Fitting a nanobody to a MazF family toxin

The site on this MazF family toxin, part of a toxin-antitoxin system, posed a problem of mixed chemistry. Nonpolar side chains, exposed backbone and charged groups lay close together, and a binder covering them had to compensate for the water it stripped from each polar group. All structures and binding effects here were model predictions, and experiments might show otherwise.

Target sequence: MDIKLKEIDKDTLEVGDVVGIARKVSYGWGLSFRHQLIIPAKITRITPKRTKFFTDKFGEHDKKEIFYECDGDAGNENYLAKSFKCLSDGIYELSELKRKDRISAISDEDLPEVAEHMKTMMKILEKYKEK

Starting nanobody: EVQLVESGGGLVQPGGSLRLSCTASGMDVGYFDTGWYRQAPGNQRELAATILVNGFIIYADSVKGRFTISRDKNTVYLQMNSLKPEDTAVYYCHLGDWFSSDDGYDYWGQGTQVTVSS

Folding the sequences together gives this model.
């Protein structure tokens, strides 16, 4: 339930080590969701003075950037962030289907399955309809 | 560099049991959705069992009640009871990301053969 991310002591890192990189999930007007993506990245280079760290996913990182252990807590943080992103992206895609008048084009074969999944989702969301 | 080492496969009589293990090095398996897929000759690879990061467990209908998946920090287990000839397959350990089917985040074991034969 409570997620406790663990910072890696950068003095212990070596090339080849995997670290977790946090990235915000945005949802309109500059807001960020309360959980962040924790993206695993491999250290590819560390400068001799250890002032710069490089990863395969993001290239150069500032010395101030926090690297996290990719443990179960990082996995849970990432999972919740991705779940929100899936919901947010899905809402956008459904709004686009509606705006383009593509909902009526759903086939007779697919329509009942889509409706059943929607019904299940809306049952869960019912409690959030109140202010 | 994540490496997966599978073990526990083999030949067993119908009704027998096997316990598969998959040990990861380099990362905690708790970061991933972890599980077992299987592939019989001529068939597509199919899910047998998975534990999601949040602890939720999914079993294929064909193994439900007979297989039990579990994990610790670096190892995923599959206890396989009441084995049947149709369980014969190569079993693959998989560490993946729930939303990503991109191969860039997926790790697969080499496979271990399970053969159920009289």
């Amino acid at each position: 339930m409570d997620i406790k991310l663990k910072e890696i002591d950068k003095d212990t890192l070596e090339v080849g080590d995997v670290v977790g990189i946090a990235r915000k999930v945005s949802y309109g007007w500059g807001l960020s969701f309360r959980h962040q993506l924790i993206i695993p990245a491999k250290i590819t280079r560390i400068t001799p003075k250890r002032t710069k760290f490089f990863t395969d996913k993001f290239g150069e990182h500032d010395k101030k950037e926090i690297f996290y252990e990719c443990d179960g807590d990082a996995g849970n943080e990432n999972y919740l962030a991705k779940s929100f992103k899936c919901l947010s992206d899905g809402i956008y895609e459904l709004s686009e289907l509606k705006r383009k008048d593509r909902i009526s084009a759903i086939s007779d074969e697919d329509l009942p399955e889509v409706a059943e999944h929607m019904k299940t989702m809306m049952k869960i969301l019912e409690k959030y309809k109140e202010k | 560099e994540v490496q997966l080492v599978e073990s526990g496969g083999g030949l067993v009589q119908p009704g027998g049991s096997l316990r598969l293990s998959c040990t990861a090095s380099g990362m905690d398996v708790g970061y991933f959705d972890t599980g077992w897929y299987r592939q019989a000759p001529g068939n597509q690879r199919e899910l047998a069992a998975t534990i999601l990061v949040n602890g939720f467990i999914i079993y294929a209908d064909s193994v439900k009640g007979r297989f039990t998946i579990s994990r610790d920090k670096n190892t995923v287990y599959l206890q396989m009871n009441s084995l049947k000839p149709e369980d014969t397959a190569v079993y693959y350990c998989h560490l993946g990301d729930w939303f990503s089917s991109d191969d860039g985040y997926d790790y697969w074991g080499q496979g271990t053969q399970v053969t159920v034969s009289s």

Residues were numbered sequentially along each chain, not by an antibody scheme. Every substitution was made in the binder, and each variant was compared with the parent sequence, the best design up to that step.

Step 1. Tyr31→Asn + Val53→Ile + Asn54→Tyr altered the binding loops CDR1 and CDR2. Tyr31 had rested against target Pro40, Cys70, Ala74 and Gly75, hydrogen bonding to Asn78 and the Ile38 backbone. Binder Val53 had touched target Gly75 and Tyr79, and binder Asn54 had hydrogen bonded to that tyrosine. With these substitutions included, the binder was predicted to underperform the parent sequence. It could not be placed reliably on the target, so loss of the ring at 31 was only one possible cause.

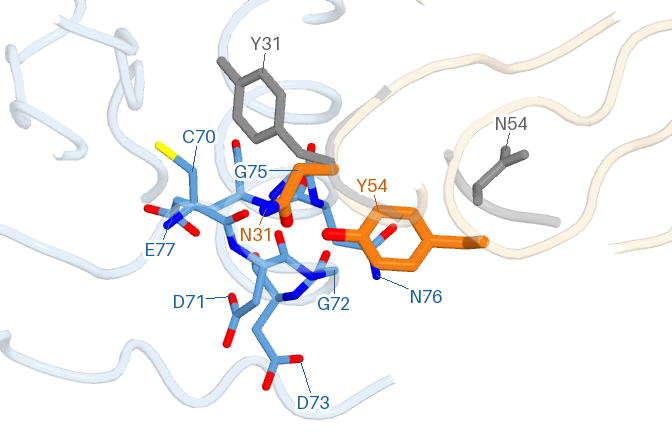
Tyr31→Asn and Asn54→Tyr laid onto the parent's pose near target Cys70, Gly75 and Asn76, with old side chains gray, new ones orange and target residues blue. In every panel, a dashed line is a polar contact in that particular model; the description keeps to bonds found in a majority of the models.

Step 2. Thr34→Ala + Ile58→Tyr + Gly104→Glu changed one residue in each binding loop, none in steady contact with the target. Given these substitutions, the binder was expected to bind about as before, and they were not kept. Glu104 formed a salt bridge with target Lys57, while the other two still made no lasting contact. The ion pair may have offered little beyond what water already supplied.

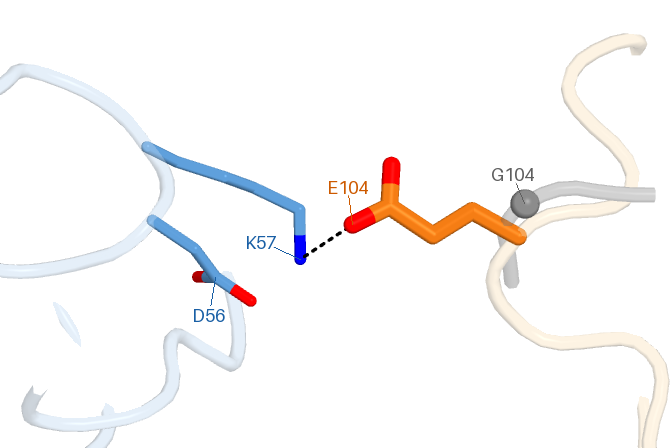
Gly104→Glu with target Asp56 and Lys57.

Step 3. Tyr31→Phe removed the hydroxyl through which this CDR1 residue had bonded to target Asn78 and the Ile38 backbone. When it was tried, modelled binding rose, and Phe31 was carried forward. The ring stayed against target Pro40, Cys70, Ala74 and Gly75 and now packed against Ile38, while binder Phe99 reached target Tyr79. In this largely nonpolar patch, the hydroxyl's bonds had perhaps not repaid the cost of removing it from water.

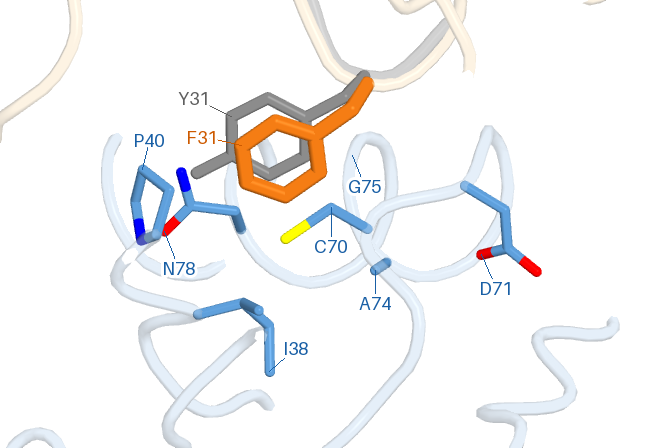
Tyr31→Phe with target Ile38, Pro40, Cys70 and Asn78.

Step 4. Asp33→Asn + Trp98→Tyr + Gly104→Glu involved CDR1 and CDR3. In this parent, Asp33 and Trp98 had no steady partner, and Gly104 only grazed target Lys57. The set seemed to enhance predicted affinity greatly, and all three were kept. Tyr98 lay along the target helix at Gly75, Asn78, Tyr79 and Lys82, hydrogen bonding to Asn78 and the Gly75 backbone. Glu104 replaced binder Asp97 in a salt bridge with target Lys82, and Asn33 remained unengaged. The backbone of binder Val53 gained a hydrogen bond to target Asn76, while binder Tyr105 left target Ala41 and Lys42. The fit of Tyr98 plausibly contributed, although this step could not apportion the credit.

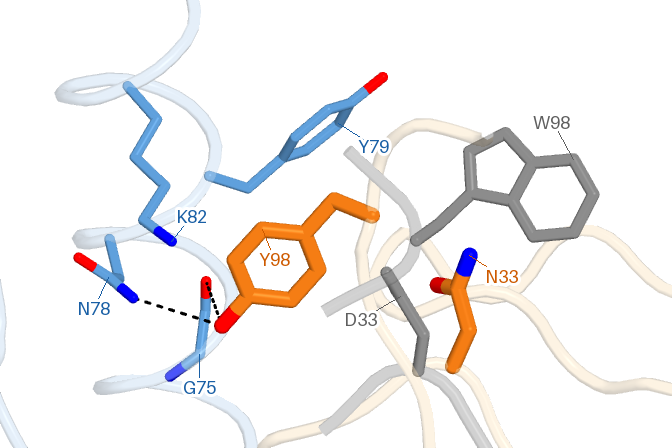
Trp98→Tyr and Asp33→Asn with target Gly75, Asn78, Tyr79 and Lys82.

Step 5. Gly26→Ser + Asp28→Pro + Tyr98→Ser + Tyr105→Trp replaced the tyrosine on the helix and three other residues. Gly26 had brushed target Val18, Asp28 had met target Cys70 and Asp71, and Tyr105 had touched target Pro40. As long as it carried this set, the binder was predicted to fall far short of the parent sequence. Ser98 scarcely reached target Tyr79, and Pro28, which has no amide hydrogen, lost a backbone hydrogen bond to target Cys70. Trp105 packed against target Pro40 and Lys82, apparently without making up for these losses.

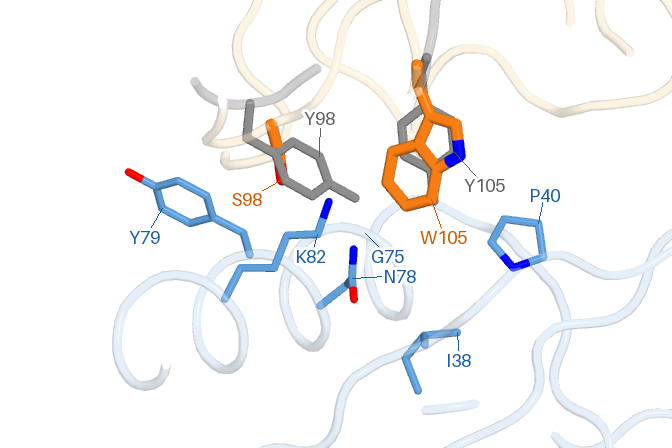
Tyr98→Ser and Tyr105→Trp with target Pro40, Asn78, Tyr79 and Lys82.

Step 6. Tyr98→Ile alone exchanged the CDR3 phenol, bonded to target Gly75 and Asn78, for a branched hydrocarbon. Given isoleucine, the binder was expected to bind far worse. Ile98 touched target Asn78 and Tyr79 but made no hydrogen bonds, and binder Val53 lost its bond to target Asn76. Binder Asp97 regained its salt bridge with target Lys82, yet the result suggested that position 98 needed tyrosine's reach and polar tip as well as hydrophobic bulk.

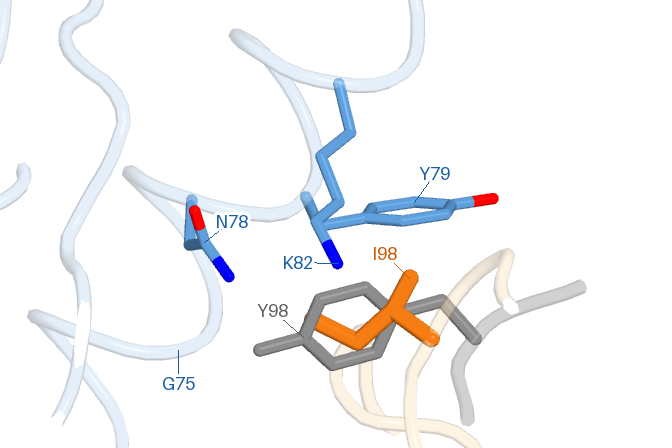
Tyr98→Ile with target Gly75, Asn78, Tyr79 and Lys82.

Step 7. Gly30→Phe + Phe31→Leu + Asn54→Ser + Tyr105→Leu spanned all three loops. Gly30 had skimmed target Asp71 and Gly72, Phe31 had covered the nonpolar patch, and Asn54 and Tyr105 had touched target Tyr79 and Pro40, respectively. When the set was tried, computed binding dropped sharply. No dependable bound arrangement emerged, so contacts could not explain the loss.

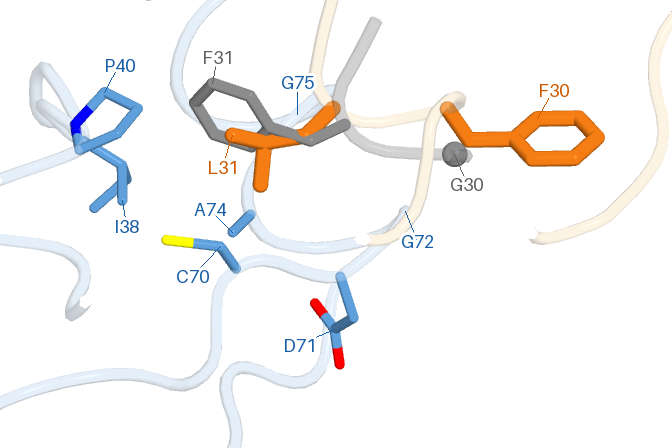
Phe31→Leu and Gly30→Phe with target Ile38, Pro40, Cys70 and Asp71.

Step 8. Asp28→Gln + Gly30→Met + Phe31→Val + Tyr98→Asn changed two residues beside target Asp71, along with the rings on the patch and the helix. The combination seemed to diminish predicted affinity severely. The model settled on no clear complex, but shrinking both aromatic side chains probably removed much of the packing surface.

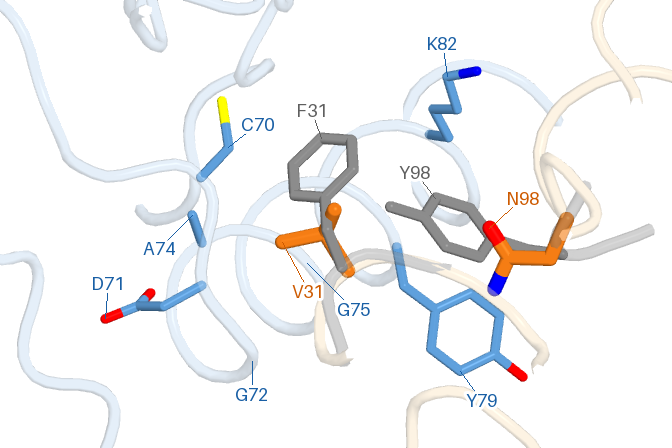
Phe31→Val and Tyr98→Asn laid onto the parent's pose near target Cys70, Gly75, Tyr79 and Lys82.

Step 9. Gly30→Ser + Phe31→Tyr + Phe56→Ile + Tyr98→Trp restored the starting rings at the patch and the helix. Gly30 had lain near target Gly72, and Phe56 in CDR2 had no steady contact. With this set included, the binder was predicted to trail the parent sequence by far. Ser30 bonded to the target Gly72 backbone, and Tyr31 recovered its original hydrogen bonds. Trp98, however, lay farther along the target helix, against Tyr79, Lys82, Ser83 and Cys86, without bonds to Gly75 or Asn78. Either reversion could have contributed, in keeping with steps 3 and 6.

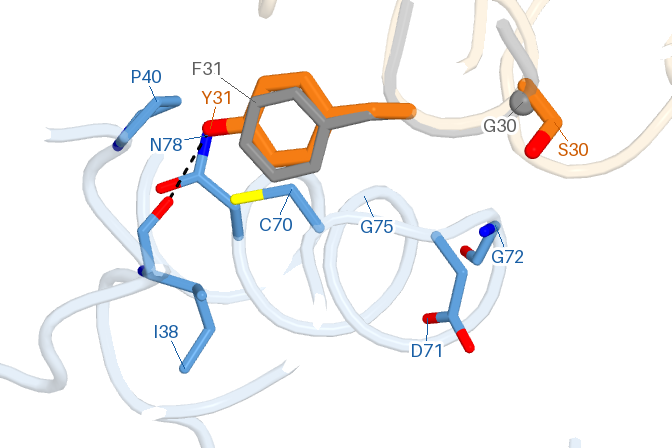
Phe31→Tyr and Gly30→Ser with target Ile38, Pro40, Gly72 and Asn78.

Step 10. Asp28→Gln + Phe31→Trp + Phe99→Lys + Glu104→Gln enlarged the ring on the patch and made the binder more positive. Asp28 had touched target Cys70 and Asp71, Phe99 had covered target Tyr79, Lys82 and Ser83, and Glu104 had paired with that lysine. Given these changes, the binder was expected to bind much worse. Its placement was uncertain, so crowding at 31 and repulsion near target Lys82 remained conjectures.

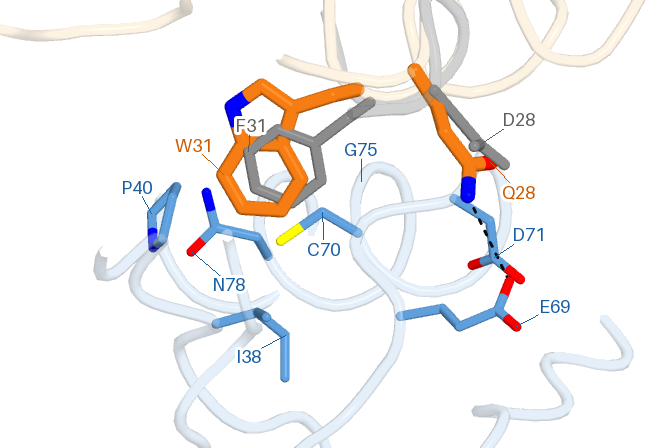
Phe31→Trp and Asp28→Gln with target Ile38, Pro40, Cys70 and Asp71.

Step 11. Thr34→Ser + Leu52→Lys + Phe56→Ile + Ser101→Arg altered residues across the three loops, none steadily touching the target. When they were tried, modelled binding rose, and all four entered the parent sequence. The new side chains made no lasting contacts either, although binder Asp97 regained its salt bridge with target Lys82 and binder Tyr98 lost its packing against target Gly75. The contacts did not clearly explain the gain, which may have come indirectly through loop shape.

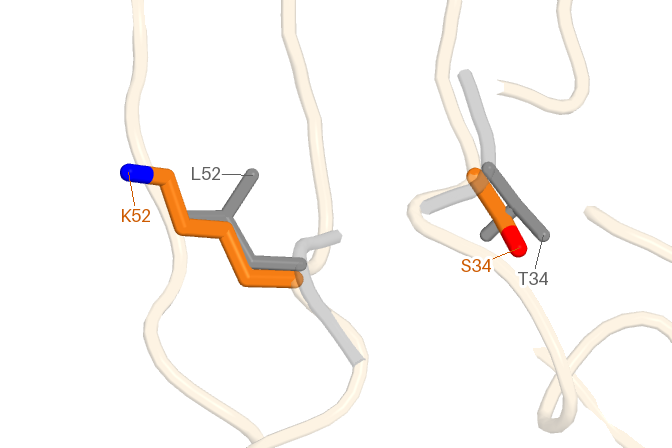
Thr34→Ser and Leu52→Lys, with no target residue near enough to be drawn.

Step 12. Gly30→Arg + Phe31→Tyr + Asn33→Asp + Ile56→Phe changed the ring on the patch, its lightly contacting neighbour and two residues without steady partners. The set seemed to diminish predicted affinity greatly. Arg30 only grazed target Asp71 and Gly72, and Tyr31 again bonded to target Ile38 and Asn78. Binder Asp28 lost its packing against target Cys70, and binder Val53 parted from target Asn76. The result fitted a penalty for the hydroxyl at 31 without isolating it.

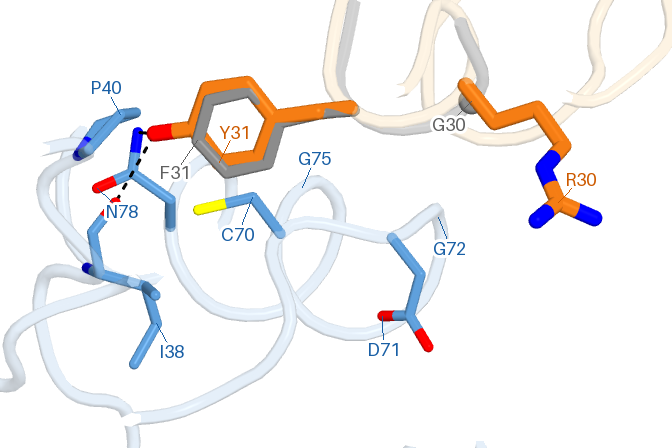
Phe31→Tyr and Gly30→Arg with target Ile38, Asp71, Gly72 and Asn78.

Step 13. Asp97→Gln put a longer, neutral amide in place of a CDR3 carboxylate paired with target Lys82. As long as glutamine was included, the binder was predicted to underperform the parent sequence. Gln97 merely brushed the lysine, and binder Val53 lost its bond to target Asn76, though binder Phe99 reached target Cys86. The negative charge probably mattered in this parent, even with binder Glu104 serving the same lysine.

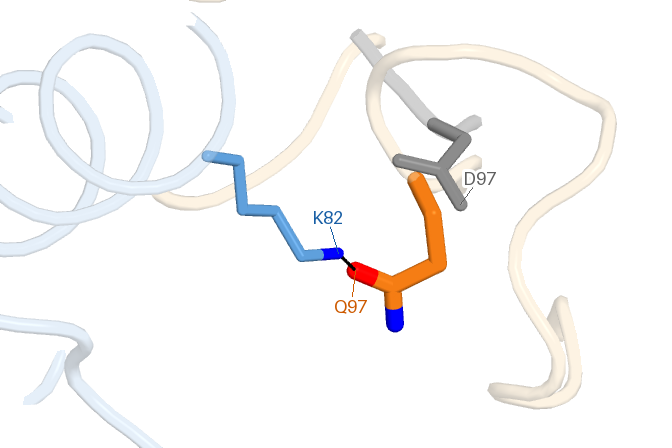
Asp97→Gln with target Lys82.

Step 14. Gly26→Lys added a long, positive side chain where CDR1 had just reached target Val18. Given lysine, the binder was expected to bind much as before, so glycine stayed. Lys26 packed against that valine and formed a salt bridge with target Asp17. The cost of dehydrating and ordering a flexible side chain may have cancelled the benefit.

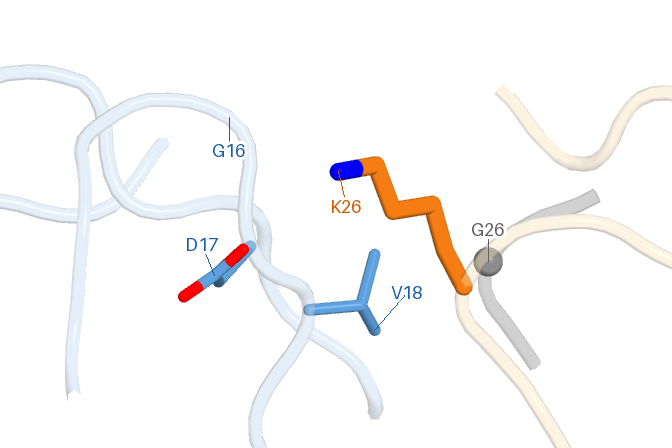
Gly26→Lys with target Gly16, Asp17 and Val18.

Step 15. Asp28→Gly + Tyr98→Gln + Phe99→Tyr + Glu104→Asp changed the residue against target Cys70 and Asp71, two rings on the helix and an acid paired with target Lys82. When they were tried, computed binding fell steeply. Gln98 kept a hydrogen bond to target Asn78 but none to the Gly75 backbone, Gly28 bonded to the target Cys70 backbone, and Tyr99 stayed on the helix. Binder Asp104 and Asp102 both paired with target Lys82, while binder Phe31 and Asn54 lost contact with target Asn78 and Tyr79, respectively. Extra ion pairing apparently could not make up for a poorer fit.

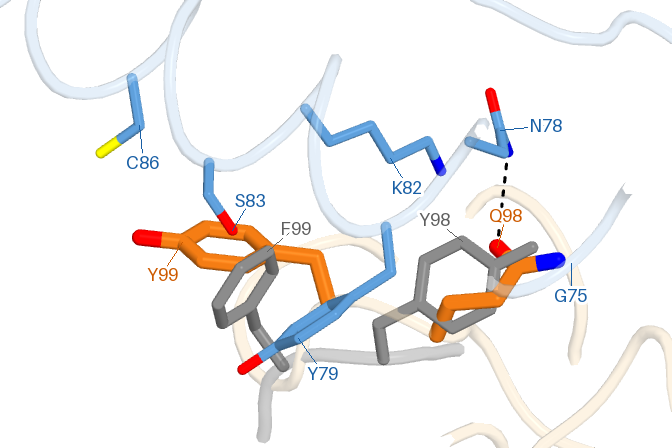
Tyr98→Gln and Phe99→Tyr with target Gly75, Asn78, Tyr79, Lys82 and Cys86.

The best design was that of step 11, which also carried the substitutions of steps 3 and 4. It was predicted to bind far better than the starting nanobody, through a confidently modelled interface.

Final sequence: EVQLVESGGGLVQPGGSLRLSCTASGMDVGFFNSGWYRQAPGNQRELAATIKVNGIIIYADSVKGRFTISRDKNTVYLQMNSLKPEDTAVYYCHLGDYFSRDDEYDYWGQGTQVTVSS

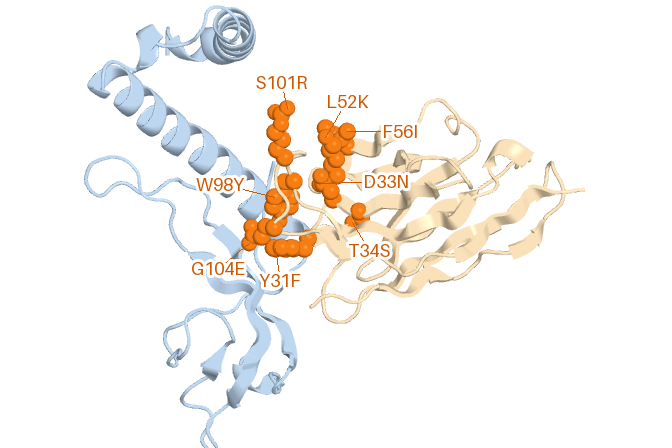
The final complex, with the target pale blue, the binder pale orange and side chains that differ from the start as orange spheres.

The predictions favored two different aromatic anchors on the binder: phenylalanine at 31 for the nonpolar patch around target Ile38, Pro40 and Cys70, and tyrosine at 98 to pack along the helix and bond to target Gly75 and Asn78. They also favored negative charge facing target Lys82, supplied by binder Asp97 and Glu104, although only the former was tested alone. Binder Met27 and Asp28 supported the interface around target Cys70, as binder Val53, Asn54 and Phe99 did around target Tyr79 and binder Tyr105 did at target Asn78. The predictions argued against a hydroxyl at 31 and against replacing Tyr98, and smaller or larger residues at 31 fared poorly in every combination tried. They gave no reason to add peripheral salt bridges, or to accept an extra hydrogen bond at the expense of either anchor.